Scientist: The target, a vibriobactin-specific isochorismatase from Actinomycetes, has this sequence: MTEHAGDTHDPRDTWLRPKMHGPTRNGMALLIIDMQNAYFENPALAAVLPALLEHANELIRAARAAGRPVILVRTVHARDRSTWTLNMLDDDEGFAFPGTEQAAYVEGLQVGDAADIGKTRDNAFHGTRLREVIVELGVRHLLIGGVSTHSCVAQTAMAAFAEDLHVAIAGDVIASENPYLSEAALTFLSEEMRQPVLDQDSCLELLRG

The starting design, a 70-residue minibinder, is: MARLRRRVRRAKRRVRQFFSRLFRRVKYGFQQIAAEGGNAKEIGKAYEKTRKKLKEIEDKVLDELDKLVE

Here is the predicted structure of the unmutated complex.
């Protein structure tokens, strides 16, 4: 039986094995969530995209130079509604379909040979191979960035806690269109799960470390 | 002298935490203008310029703290 029937269109079947560039230090990976064109159609996110992208690429370069895995996650939905959330079904509106500009990573993101994991829920572990990739890589620590802070980032960080993973949040590589929810989410993660929000210099020190 | 170095490290940590929160608040302000109908590209440029100036100020403060133990 083939594990990848080849003729399925479930977007979660698209992932690649990340390359290792030298020895893995402290079992840490950089995880970047949903840096895709779809989300930056929102003007509040679009306004901060250039700075977000610059800081994300800086972390990607540092992770690669230190031989740490880079894992990219993006939302991809099937057009036939089979992957749609309850809210998408209620709204009768999908997005980020395979092969569209919406689903593509933002221009200039240094994707390279990073793992590319498709998801259909906010929690990047849900219904994906993310857990298996992390185990295969021997990763016990995640530095997480991406959009949006209060939704996909926060839910993935909480799920990582449930997987017994140590998490830090890359404070200059996250963004949200909802400041109130963003600050609440960061407070919850830091106080309840001890997942600190790190400034860019601290993230770089951690990756290079 | 070890006490002074520890106090400087603590002060630097407090400075970084202050600027981290400041950067987020400044970002939210620019994002709100964009959400209310402003030109996202021009607002983004203003945000980047402002953030860089604030980072320069943070770096100067941290440098001055380091001079206390040199």

Where do they meet?

Colleague: Two binder helices lie across a largely nonpolar target patch running from Pro43 to Ala51, and a stretch rich in acids, including the target's Asp172, Glu183, Asp199 and Asp201. All structures and outcomes here come from prediction, with no affinity measured.

Scientist: The first round puts leucine in place of Tyr47 and isoleucine in place of Val61, both on the binder's second helix. What happens?

Colleague: Predicted affinity decreases sharply. Tyr47 rests against the target's Val48 and Ala51, while Val61 has no lasting contact. The variant has no reliable pose, so blaming the lost ring is only an inference.

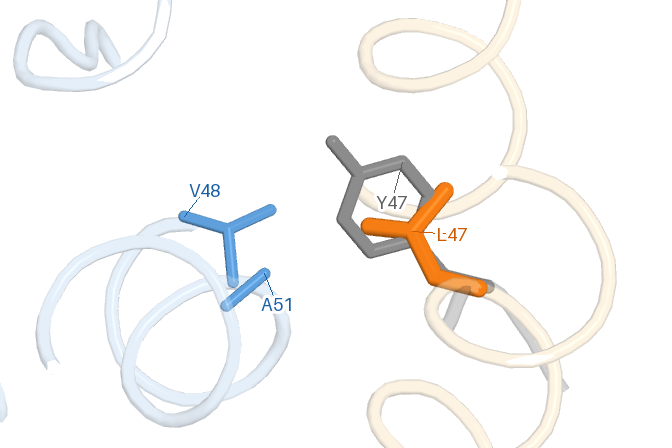
Leucine in place of Tyr47 near target Val48 and Ala51, with the old side chain gray, the new one orange and target residues blue. Only one of the repeated predictions is pictured each time, with dashes for its possible hydrogen bonds; the text counts only contacts that most of the models share.

Scientist: What about methionine in place of Gln31 and glutamate in place of Gly37, on the first helix?

Colleague: The calculation favors them, and both enter the parent sequence, the best design so far. Gln31 hydrogen-bonds to the target backbone at Ala44 and Ser176. Methionine gives that up but nestles against Ala44, Leu45, Val48 and Ser176, plausibly suiting this mostly nonpolar spot. Position 37 stays clear of the target, though its contribution cannot be separated.

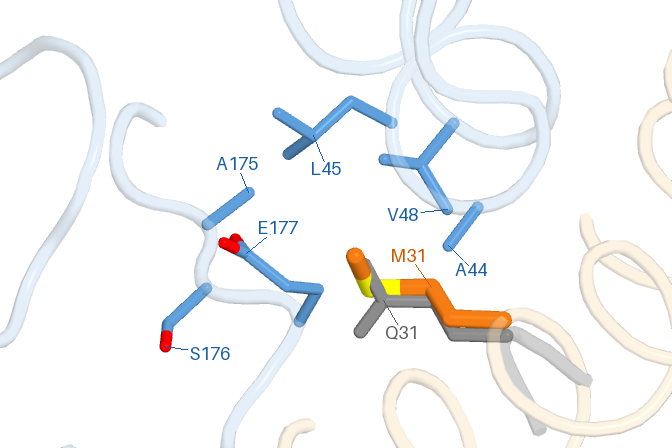
Methionine in place of Gln31, with target Ala44, Leu45, Val48 and Ser176.

Scientist: Serine in place of Tyr28, with leucine in place of Gly44?

Colleague: That is computed to be very unfavorable. Tyr28 lies against the target's Pro179, Ser182 and Glu183, hydrogen-bonding to the latter two, and Gly44 grazes target Ala47. No dependable pose emerges. Serine may be too short, or leucine too bulky.

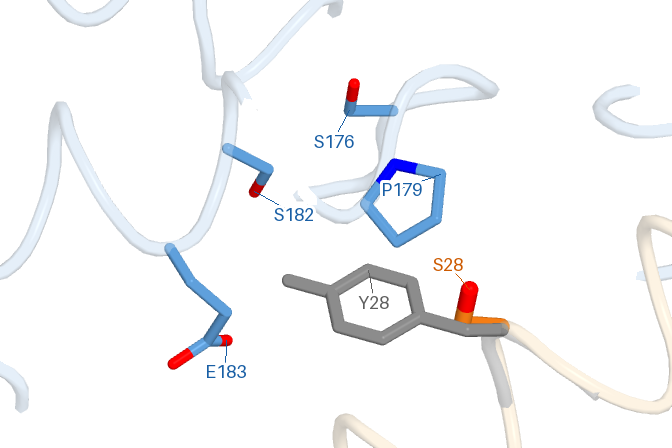
Serine in place of Tyr28, with target Pro179, Ser182 and Glu183.

Scientist: And leucine in place of Met31, with lysine in place of Gly44?

Colleague: They are strongly disfavored by the calculation, again without a trustworthy pose. Branched leucine may fit methionine's niche poorly. Alternatively, since both rounds enlarging Gly44 end this way, there may be little room beside target Ala47.

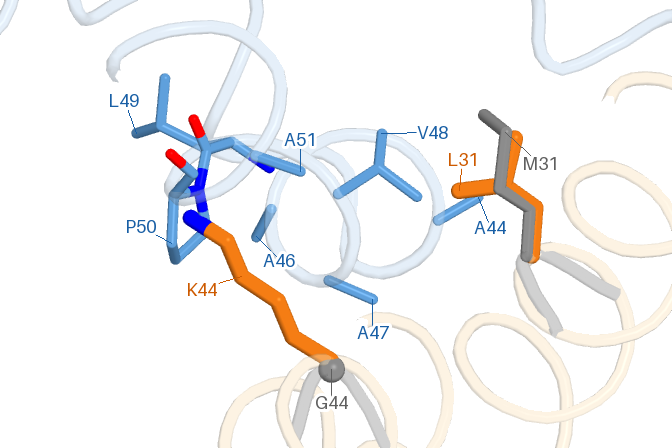
Leucine in place of Met31 and lysine in place of Gly44, with target Ala44, Ala47 and Val48.

Scientist: How about lysine in place of Phe23 and glutamine in place of Glu58?

Colleague: Predicted affinity increases, and the parent sequence takes both. Phe23 has no steady partner, whereas lysine forms a salt bridge with target Asp172. Glu58 sits near the like-charged target Asp199, while neutral glutamine hydrogen-bonds to it. Binder Arg16 also gains a salt bridge to Asp199. Both swaps seem to suit the acidic surface, so neither gets sole credit.

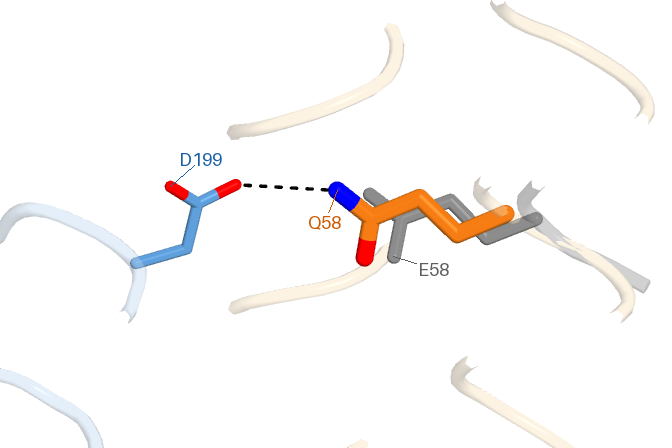
Glutamine in place of Glu58, beside target Asp199.

Scientist: Next, methionine in place of Lys23 and valine in place of Glu48?

Colleague: They are predicted to be deleterious. Methionine loses the bridge to target Asp172, and binder Arg51 pairs with that acid instead of target Glu54. Valine, like the glutamate, only brushes target Ala51. The missing positive charge is a plausible cause.

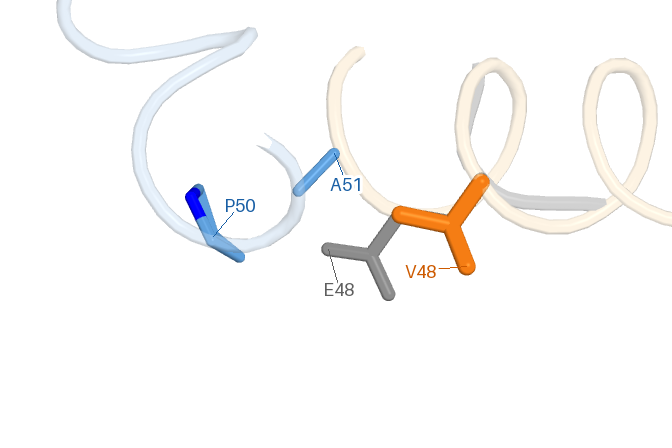
Valine in place of Glu48, near target Pro50 and Ala51.

Scientist: Lysine in place of Tyr28, and valine in place of Ala40?

Colleague: Predicted affinity decreases greatly. Lysine keeps contact with target Pro179 but loses Ser182 and Glu183, and binder Arg24 comes off target Leu186. Valine touches the same target residues as alanine: Pro43, Ala46 and Ala47. That points toward the missing tyrosine.

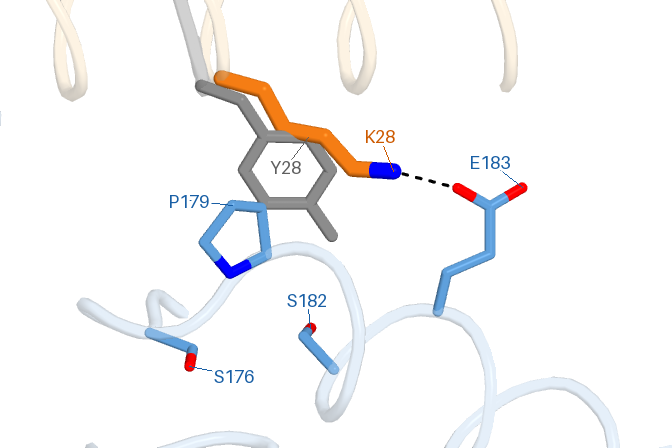
Lysine in place of Tyr28, with target Pro179, Ser182 and Glu183.

Scientist: What of aspartate in place of Ser20 and tyrosine in place of Lys55?

Colleague: These are predicted to be very harmful. Ser20 skims target Val197, while aspartate brings negative charge close to target Asp199. Tyrosine trades a salt bridge with target Asp201 for packing and a hydrogen bond at Asp172. Both make the binder less positive, probably a poor match for these acids.

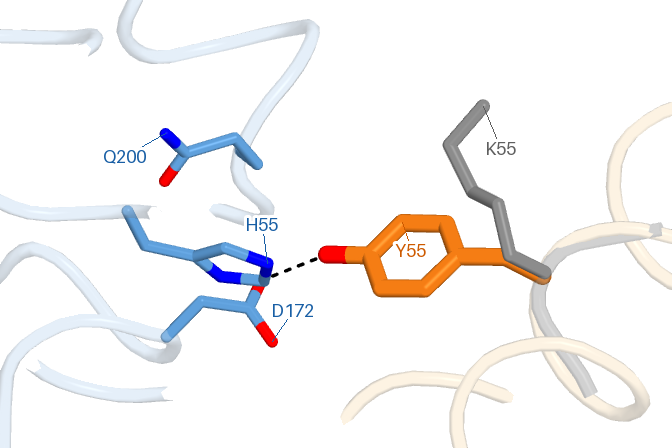
Tyrosine in place of Lys55, with target His55, Asp172 and Gln200.

Scientist: Leucine in place of Glu48, with histidine in place of Gln58?

Colleague: The calculation heavily disfavors the pair. Leucine settles against target Ala51, which glutamate only grazes, but binder Arg51 loses its contact there. Histidine drops the hydrogen bond to target Asp199, and the added packing apparently cannot compensate.

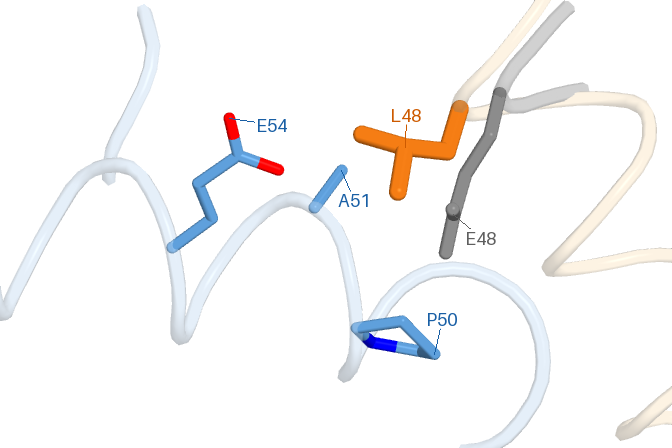
Leucine in place of Glu48, with target Pro50, Ala51 and Glu54.

Scientist: Arginine in place of Ala35, and glycine in place of Tyr47?

Colleague: The combination is computed to be unfavorable. Ala35 hardly meets the target, whereas arginine hydrogen-bonds to the backbone of target Glu177. Glycine, however, gives up the packing on target Val48 and may weaken the helix, possibly masking a gain.

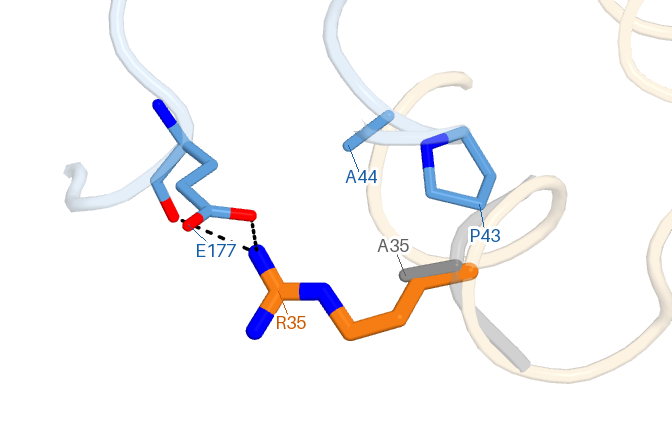
Arginine in place of Ala35, with target Pro43, Ala44 and Glu177.

Scientist: And threonine in place of Arg16, with methionine in place of Glu48?

Colleague: Predicted affinity decreases. Threonine still touches target Asp199 but cannot form the salt bridge. Methionine lies against target Ala51, while binder Arg51 leaves the target's Ala51, Glu54 and His55 for Asp172. Every nonpolar swap at binder position 48 accompanies some disturbance of Arg51, so the glutamate may help position it.

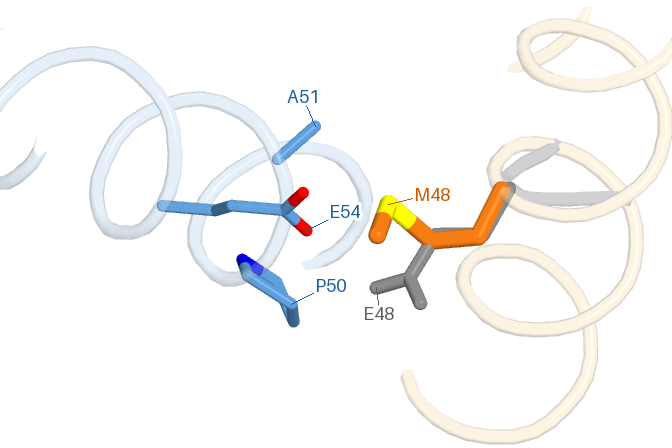
Methionine in place of Glu48, with target Pro50, Ala51 and Glu54.

Scientist: Valine in place of Met31, with methionine in place of Ala35?

Colleague: That is predicted to be highly deleterious. Valine keeps the target's Ala44 and Val48 but loses Leu45 and Ser176, presumably for lack of reach. The new methionine adds packing only on Ala44.

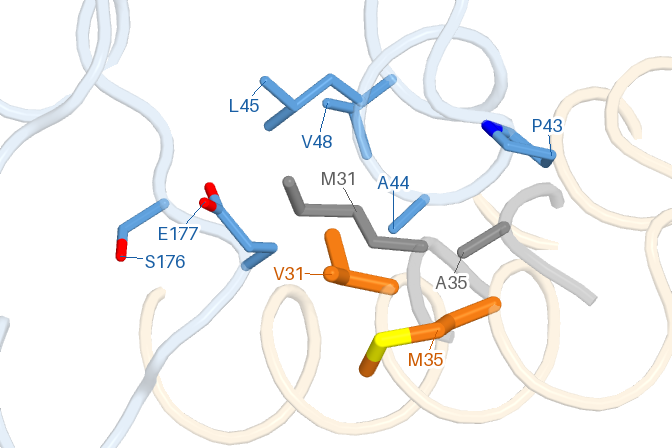
Valine in place of Met31 and methionine in place of Ala35, with target Ala44, Leu45, Val48 and Ser176.

Scientist: What about asparagine in place of Met31 and tyrosine in place of Gln58?

Colleague: They are computed to be strongly unfavorable. Asparagine replaces methionine's packing with a hydrogen bond to the backbone of target Ala44. Tyrosine still hydrogen-bonds to target Asp199, but binder Arg16 and Lys55 lose their salt bridges. Either swap could be responsible.

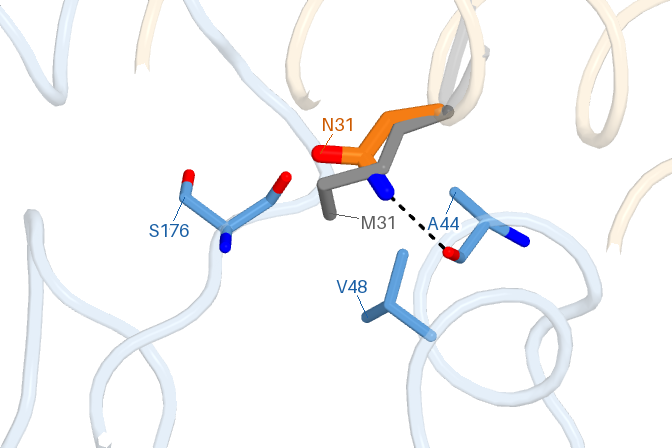
Asparagine in place of Met31, with target Ala44, Val48 and Ser176.

Scientist: Glycine in place of Ala34, and serine in place of Ala35?

Colleague: These are predicted to be harmful. Both alanines lightly touch the target's Pro43 and Ala44, as does glycine, and serine sits closer against Ala44. The contacts explain little, though both replacements generally support helices less well than alanine.

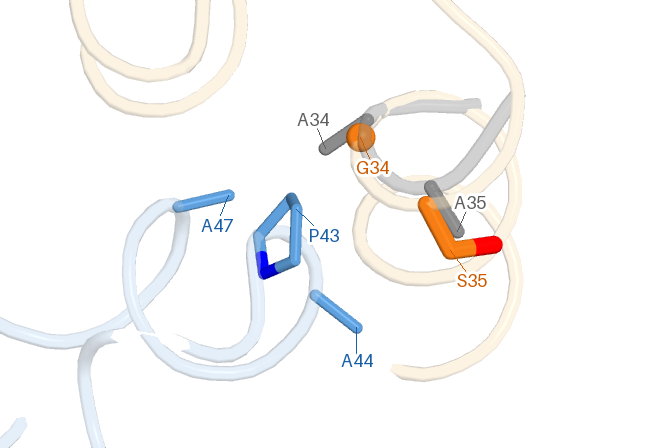
Glycine in place of Ala34 and serine in place of Ala35, with target Pro43, Ala44 and Ala47.

Scientist: Leucine in place of Tyr28, with serine in place of Asp59?

Colleague: Predicted affinity decreases steeply. Serine removes a like charge near target Asp201, which ought to help. But leucine retains only target Pro179, losing the hydrogen bonds to Ser182 and Glu183, and binder Arg16 loses its bridge to Asp199. With the serine and lysine results, this suggests position 28 needs tyrosine's ring and hydroxyl.

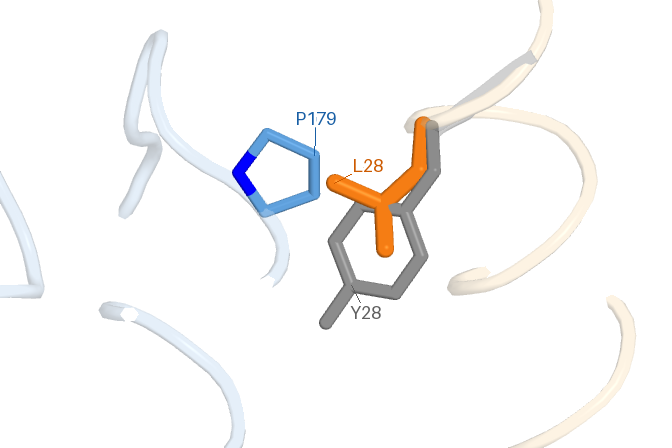
Leucine in place of Tyr28, beside target Pro179.

Scientist: Which design comes out best?

Colleague: The parent sequence carrying Lys23, Met31, Glu37 and Gln58, with a confidently modelled interface and predicted affinity far above the start: MARLRRRVRRAKRRVRQFFSRLKRRVKYGFMQIAAEEGNAKEIGKAYEKTRKKLKEIQDKVLDELDKLVE

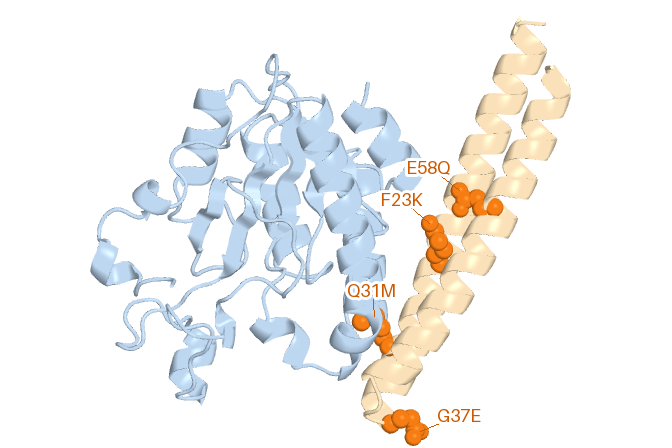
The final complex, with the target pale blue, the binder pale orange and side chains that differ from the start as orange spheres.

Scientist: So what does this target want?

Colleague: The swaps come in pairs, so individual roles are inferred. The predictions favor binder Tyr28 against target Pro179, Ser182 and Glu183, and long, unbranched Met31 against target Ala44, Leu45 and Val48. Binder Lys27 and Tyr47 also cover Val48.

They favor positive binder residues facing target acids: Arg16 with Asp199, Lys23 with Asp172, Arg24 with Glu183, Arg51 with Glu54 and Lys55 with Asp201, plus neutral Gln58 bonding to Asp199. They disfavor replacing Tyr28 or Tyr47, shortening Met31, enlarging Gly44, making Glu48 nonpolar, and adding negative charge or removing positive charge beside the target's acids.